Editing a minibinder against a putative quinol monooxygenase

The target was a putative quinol monooxygenase from Vagococcus sp., possibly a single domain of it: MITLIAEDFIHPESIEIVKPIYTKLIDETRKESGCISYHLHQDLKQPGHFVFIEKWQDEQAIQNHVDSPHFKKLVPLIDKHIFQEAKYMRLSDF

The starting design was a 68-residue minibinder: MEPREIELDPDEIEVFLEYFGIDPEEDLEDFDGVPVLVMPSEYYEVVFVLYKDEDGEPRMRAFIFRLD

This is the structural model for those sequences.
């Protein structure tokens, strides 16, 4: 099992534009057989700072996610509204 | 201050309409370019304007107002 922490930095002006897109991405991602969990959180102090906490079965599940039609369609739409490159952490069970 | 304007592209519009359950064929002819949705947030009010262009294609603009 692999845990991903993904931090997105969205222009605050665009938050209401990206919310439907994030919702669609989450709904489709949770249907993937390799997705154990997929949750988006908002930073309470920084409205445009969004944090994904994701759990995947293995590296192949992550690769399948990145190659998925919903990832390829929706992630570029979100990326139009970033003000900083996303940050990622890959974590194993202890 | 003048609001910032962002035009949504066709794929963003498609996702937006699906999310809110808006039918452009039934709703847009009655709006004539008036505000469709107003979304307040902590620092901004966002007004979405949905309309059809000359070719009948849906267009959407977001007008972003700071809440100073």
């Amino acid at each position: 099992m692999i845990t991903l922490i993904a931090e997105d930095f969205i222009h605050p002006e665009s938050i209401e534009i990206v919310k439907p897109i994030y919702t669609k991405l989450i709904d489709e991602t949770r249907k993937e057989s390799g997705c154990i969990s997929y949750h988006l959180h908002q930073d309470l102090k920084q409205p445009g700072h969004f944090v994904f906490i994701e759990k995947w079965q293995d590296e192949q599940a992550i690769q399948n996610h990145v190659d998925s039609p919903h990832f390829k369609k929706l992630v570029p739409l979100i990326d139009k509204h970033i003000f900083q490159e996303a940050k990622y952490m890959r974590l194993s069970d202890f | 201050m003048e609001p910032r304007e962002i035009e949504l592209d066709p794929d963003e519009i498609e996702v937006f309409l699906e999310y809110f359950g808006i039918d452009p064929e039934e709703d847009l002819e009655d709006f004539d370019g008036v505000p469709v949705l107003v979304m307040p947030s902590e620092y901004y009010e966002v007004v979405f304007v949905l309309y059809k262009d000359e070719d009948g294609e849906p267009r959407m603009r977001a007008f972003i107002f700071r809440l100073d």

The site was mostly helical. The target offered nonpolar Ile17, Pro20, Ile21 and Leu77, with acidic Glu13 and Glu16 and basic Lys24, Lys73 and Lys80 around them. The structures were computed, not measured, so every effect on binding is a prediction. Each variant was compared with its parent, the best design up to then. Edited residues are always the binder's, and the partners they touch are the target's.

We began with Phe20Trp + Val46Thr + Ile64Ala. Phe20 had grazed the target's Pro20, while Val46 lay against Glu16 and Ile64 against Glu13. The combination is worth a look because it left predicted binding about where it was, and the parent stayed. All three replacements kept their partners, suggesting some latitude at these positions.

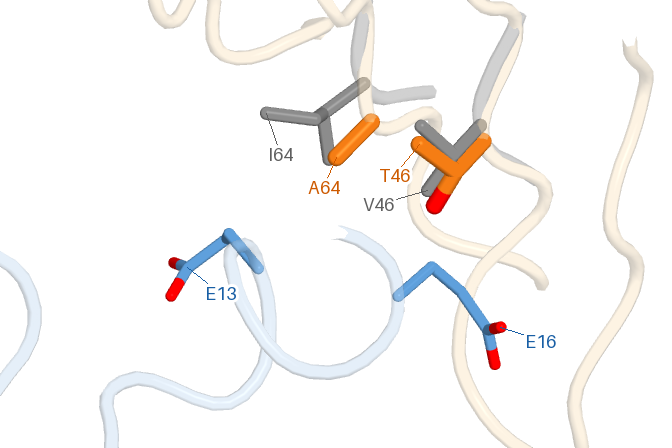
Val46Thr and Ile64Ala beside Glu13 and Glu16, with old side chains gray, new ones orange and target residues blue. These views use one predicted model apiece and draw its polar contacts as dashes; some don't hold up in repeat predictions, and the text doesn't count them.

In Glu12Thr + Met39Arg + Glu45Arg, Glu12 had touched Leu77, Lys80 and His81, Met39 had rested on Glu16, and Glu45 had no lasting partner. The modelled interface bound better, and this became the parent. Arg39 added a salt bridge to Glu16, though near the like-charged Lys19, and Arg45 stayed out of contact. Thr12 only brushed the target, but the binder's Phe16 now reached Ile17 and Pro20. Perhaps the smaller threonine let the helix settle closer.

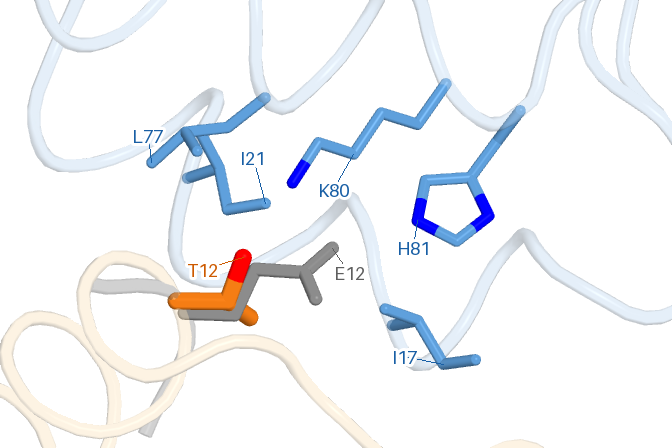
Glu12Thr with the target's Ile17, Ile21, Leu77, Lys80 and His81.

Pro40Glu + Val46Thr changed a proline without steady contacts and the valine on Glu16. With these edits, the parent was predicted to be outperformed, so both were carried forward. Glu40 and Thr46 touched the target only lightly, and the binder's Arg39 no longer sat near Lys19. Easing that repulsion may have helped.

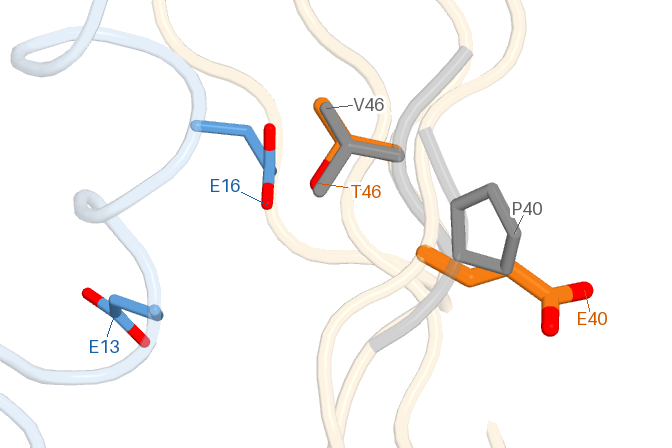
Val46Thr and Pro40Glu with the target's Glu13 and Glu16.

Arg39Leu + Glu40Asp + Thr46Asp replaced three neighbours of Glu16, including its salt-bridge partner. The computed strength of binding shrank, and the variant was dropped. The bridge disappeared, as did packing on Pro47 and some on Ile17. Removing a positive charge while adding a negative one probably suited this acidic patch poorly.

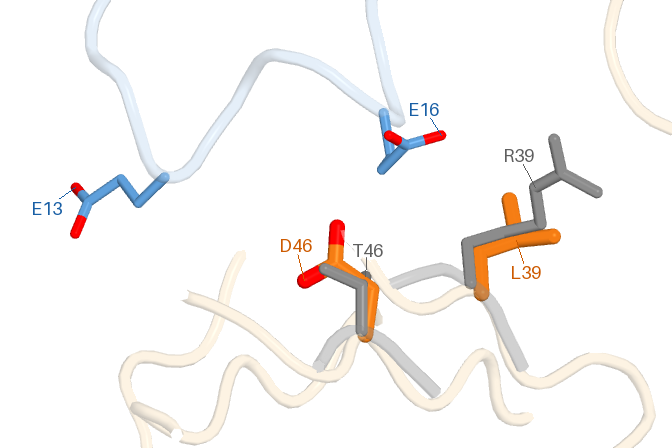
Arg39Leu and Thr46Asp with the target's Glu13 and Glu16.

Next came Phe16Val + Arg39Tyr + Tyr44Ser. Phe16 had covered Ile17 and Pro20, Arg39 had paired with Glu16, and Tyr44 had lain across Pro12 and Glu13. In the model, this variant engaged the target far less strongly than the parent. Val16 kept only Pro20, Tyr39 could not form the salt bridge, and Ser44 lost contact altogether. Losing the ring at position 44 was a plausible cost.

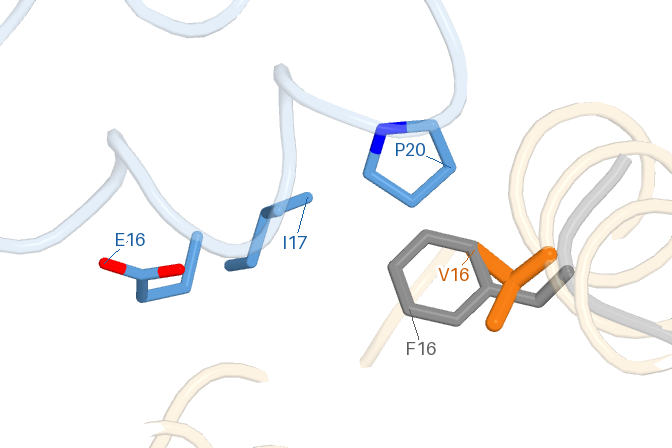
Phe16Val with the target's Glu16, Ile17 and Pro20.

In Asp9Gln + Glu14Asp + Ser41Lys, the two original acids had bridged to Lys80 and Lys73, and Ser41 had skimmed Glu16. The prediction, in two words, was much worse. Asp14 kept its bridge, but Gln9 traded Lys80 for Leu77, Lys41 sat near the target's Lys19, and the binder's Val15 came off Pro20 and Ile21. A lost charge pair and a new repulsion may both have hurt.

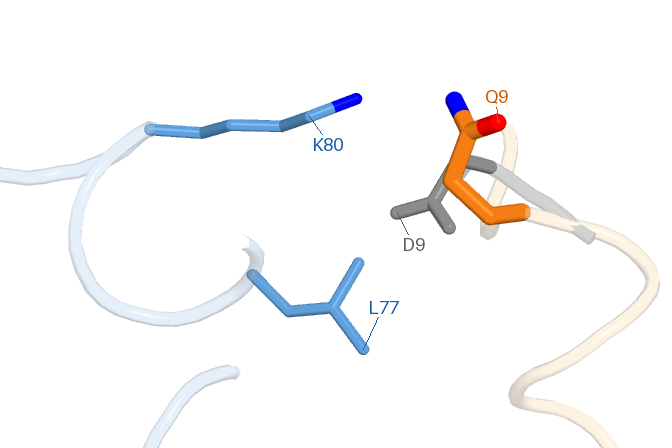
Asp9Gln with the target's Leu77 and Lys80.

Thr12Met + Tyr44Lys + Ala62Gln altered the threonine brushing Ile17, Ile21 and Leu77, the ring on Pro12 and Glu13, and the alanine on Ile17. This set deserves a look because it sharply impaired predicted binding. Met12 packed more extensively and Gln62 hydrogen-bonded to the backbone of Glu13, yet Lys44 hardly reached Pro12, and the bridge to Lys73 broke. The new contacts apparently could not offset those losses.

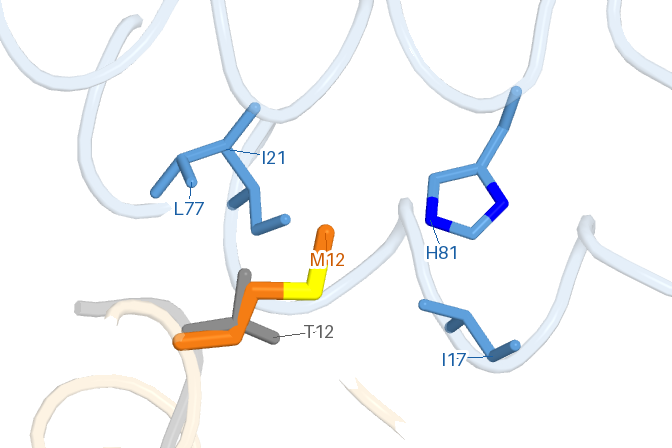
Thr12Met with the target's Ile17, Ile21, Leu77 and His81.

Glu14Trp + Arg39His + Phe48Arg replaced the partners of Lys73 and Glu16, along with a ring lying on Glu16 and Ile17. The interface was predicted to bind far worse. No reliable placement emerged, so new contacts could not be read. Giving up two salt bridges while putting a charge beside Ile17 may have been too much.

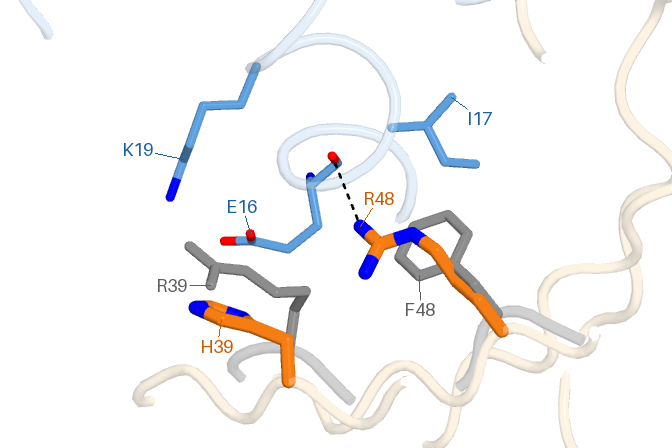
Phe48Arg and Arg39His with the target's Glu16, Ile17 and Lys19.

Asp9Thr + Thr12Glu + Pro24Ala changed the acid paired with Lys80, the lightly touching threonine, and a proline with no steady partner. Set against this variant, the parent was expected to remain the better binder. Thr9 offered Lys80 a hydrogen bond in place of a salt bridge. Glu12 regained Leu77 and His81, but the binder's Phe16 left Ile17, consistent with glutamate hindering the helix's fit.

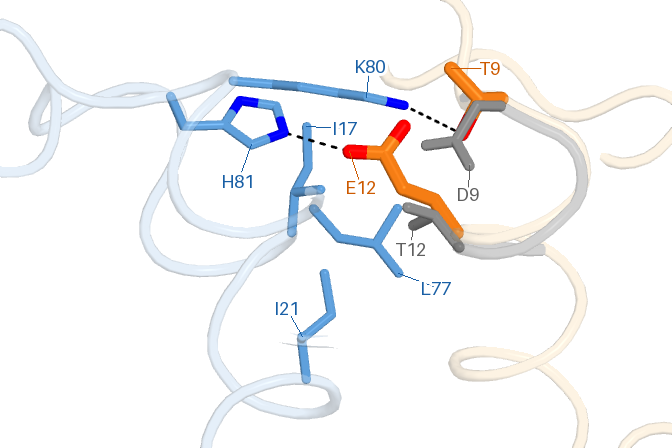
Thr12Glu and Asp9Thr with the target's Ile17, Ile21, Leu77, Lys80 and His81.

In Asp9Leu + Glu14Asp + Ala62Leu, the old residues had met Lys80, Lys73 and Ile17, respectively. Predicted binding strength fell steeply. Each new residue kept its partner, but the salt bridges to Lys80 and Glu16 vanished. Leucine cannot answer a lysine's charge, although the shorter Asp14 or bulkier Leu62 could also have been responsible.

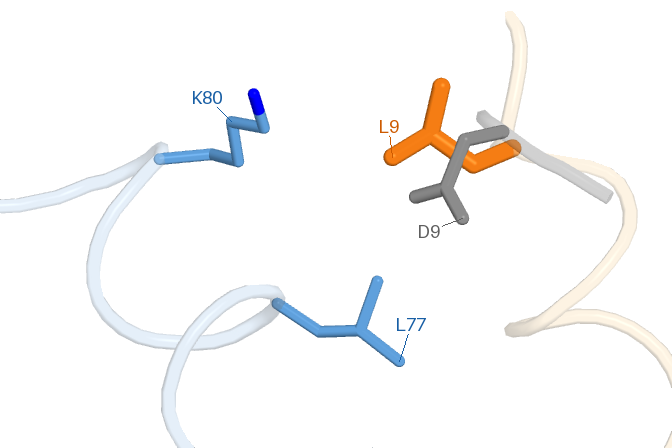
Asp9Leu with the target's Leu77 and Lys80.

Phe16Leu + Val34Glu changed the ring on Ile17 and Pro20 and a valine without regular contact. The modelled variant engaged the target about as strongly as the parent, which was retained. Leu16 touched only Pro20, and Glu34 found no partner. The ring at position 16 seemed dispensable.

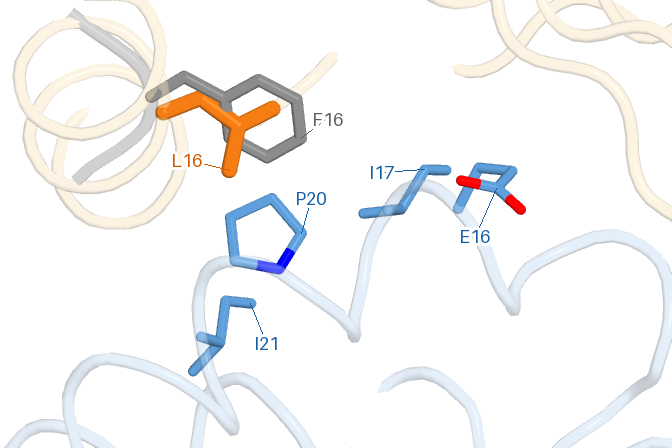
Phe16Leu with the target's Glu16, Ile17, Pro20 and Ile21.

Asp11Met + Phe16Val + Tyr19Phe involved that same ring, an aspartate on Leu77, and a tyrosine on Pro20 and Thr23. In a word, the predicted effect was neutral, and nothing was carried forward. Met11 reached Lys73 and Leu77, while Phe19 kept both partners without the hydroxyl. Val16 made only faint contact, so its tolerance here pointed toward Arg39Tyr or Tyr44Ser as the cause of the earlier large drop.

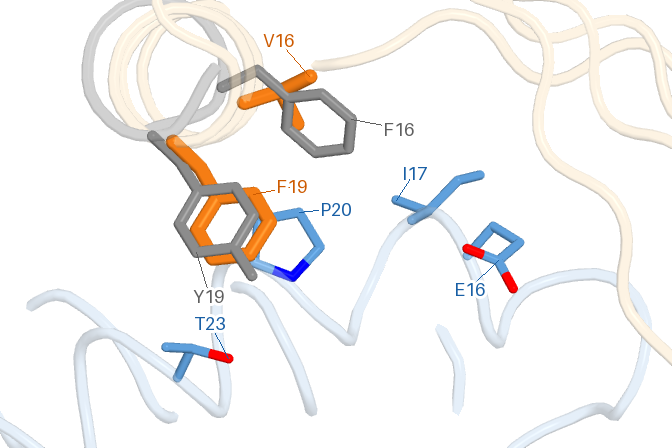
Tyr19Phe and Phe16Val with the target's Glu16, Ile17, Pro20 and Thr23.

In Arg4Glu + Thr12Glu + Thr46Val, Arg4 had formed a salt bridge with Glu13, and both threonines had made only glancing contacts. This one merits attention because it weakened computed binding. Val46 packed on Glu16, but Glu4 now faced the like charge of Glu13. Glu12 recovered its original partners while the binder's Phe16 again lost contacts. The reversed charge and a poorer helix fit probably both mattered.

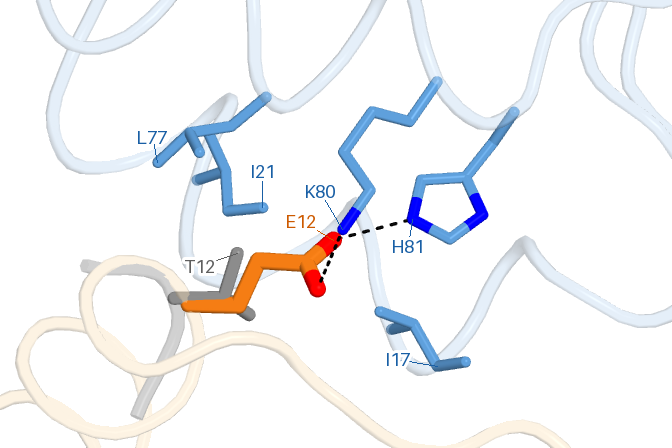
Thr12Glu with the target's Ile17, Ile21, Leu77, Lys80 and His81.

Phe16Gln + Tyr44Phe + Phe48Met changed three rings, which had lain on Ile17 and Pro20, on Pro12 and Glu13, and on Glu16 and Ile17. The interface was computed to bind better, giving a new parent. Gln16 hydrogen-bonded to the backbone of Ile17 while staying on Pro20, and Phe44 kept both partners. Met48 made little contact, and the binder's Leu37 reached Glu16 as Arg39 lost its bridge. The new hydrogen bond may have contributed, though no edit was tested alone.

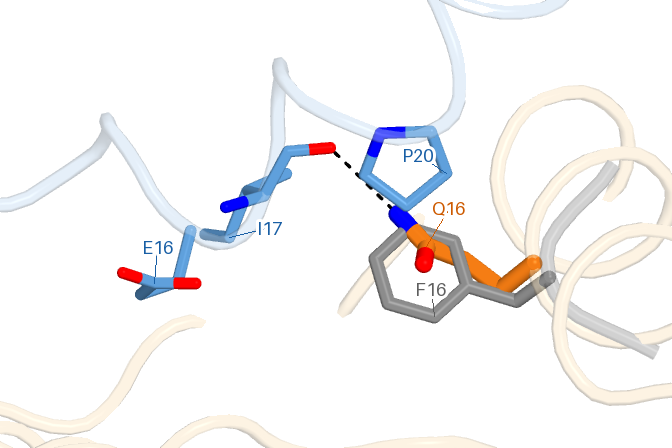
Phe16Gln with the target's Glu16, Ile17 and Pro20.

In Glu18Asp + Tyr43Leu + Met48Phe, Glu18 had paired with Lys24, Tyr43 had rested on Pro47, and Met48 had grazed Glu16 and Ile17. Here the parent was predicted to stay the stronger binder. Leu43 kept Pro47, Phe48 restored its packing and the bridge to Glu16 returned, but Asp18 lost Lys24. Aspartate, one carbon shorter, probably could not reach.

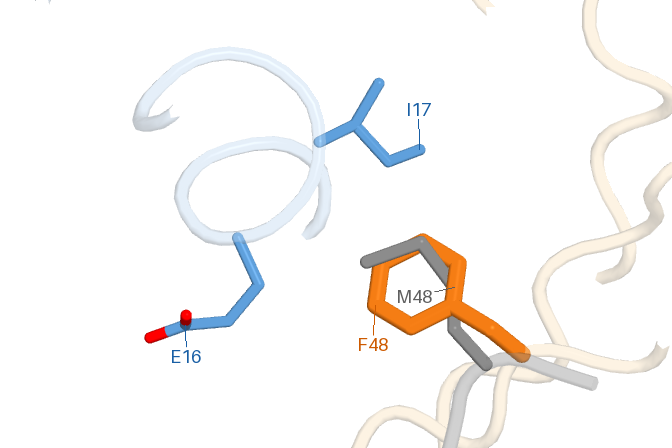
Met48Phe with the target's Glu16 and Ile17.

Glu14Tyr + Val15Ala + Leu37Gln changed the partner of Lys73, the valine on Pro20 and Ile21, and the leucine on Glu16. The expected strength of binding plunged, and the binder had no dependable position. Losing a charge pair together with central nonpolar packing was a likely cause.

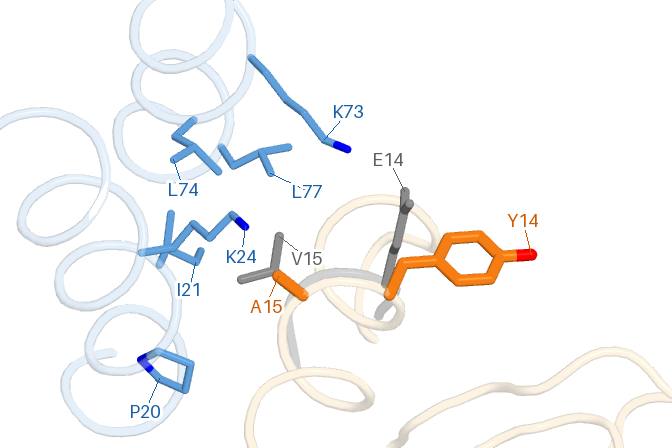
Val15Ala and Glu14Tyr, laid onto the parent's pose, with the target's Pro20, Ile21, Lys24, Lys73, Leu74 and Leu77.

Arg4Asn + Leu8Asn replaced the arginine bridging to Glu13 and a leucine covering Ile17. The variant was predicted to engage the target much less strongly than the parent, and how it would sit was uncertain. Asparagine supplies neither a positive charge nor a greasy surface, so either edit could have mattered.

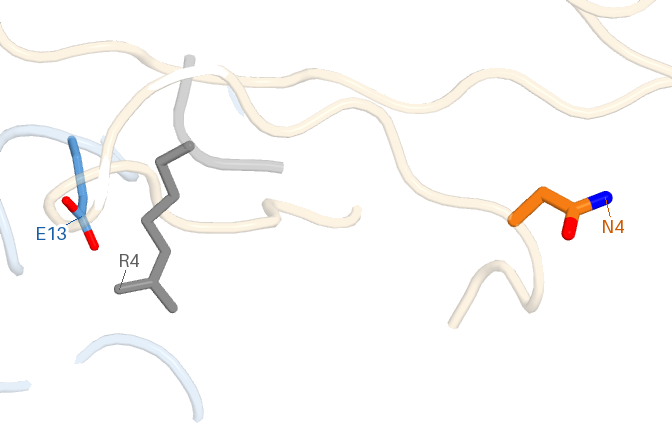
Arg4Asn, laid onto the parent's pose, with the target's Glu13.

In Val15Ile + Met48Gly + Ile64Phe, Val15 had sat on Pro20 and Ile21, Met48 had brushed Glu16 and Ile17, and Ile64 had met Glu13. Summed up, the prediction was far worse. Ile15 kept its partners and Phe64 added Ile17, but Gly48 touched nothing, and the binder's Leu37 and Ala62 lost their packing. Glycine may have loosened the strand, or the larger residues may have crowded the interface.

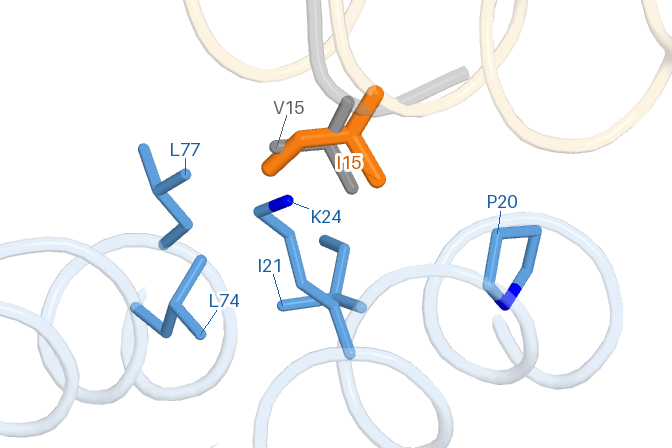
Val15Ile with the target's Pro20, Ile21, Lys24, Leu74 and Leu77.

The best design overall carried Glu12Thr + Phe16Gln + Met39Arg + Pro40Glu + Tyr44Phe + Glu45Arg + Val46Thr + Phe48Met. It was predicted to bind far better than the start, with a confidently modelled interface.

Its sequence was: MEPREIELDPDTIEVQLEYFGIDPEEDLEDFDGVPVLVRESEYFRTVMVLYKDEDGEPRMRAFIFRLD

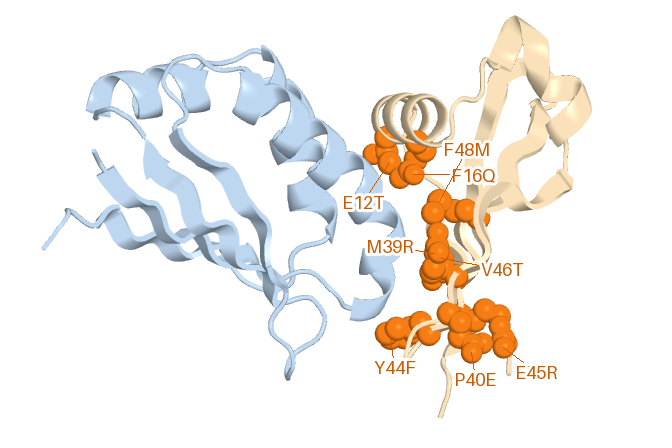
The whole final complex, with the target pale blue, the binder pale orange and side chains that differ from the start as orange spheres.

So what does this target want? The predictions favor nonpolar cover for its centre, with the binder's Ile6, Leu8 and small Ala62 on Ile17, Val15 on Pro20 and Ile21, and rings at position 19 on Pro20 and Thr23 and at position 44 on Pro12 and Glu13. Around that, they favor complementary charges: Arg4 for the target's Glu13, Asp9 for Lys80, and full-length glutamates at 14 and 18 for Lys73 and Lys24. They also favor threonine at 12, a hydrogen-bonding glutamine at 16, and arginine at 39 against Glu16, even without a lasting salt bridge.

Since the edits came in groups, the cautions are inferences. The predictions argue against removing or shortening those charged partners, placing like charges near the target's Glu13 or Lys19, losing the ring at 44, and putting glycine or arginine at 48.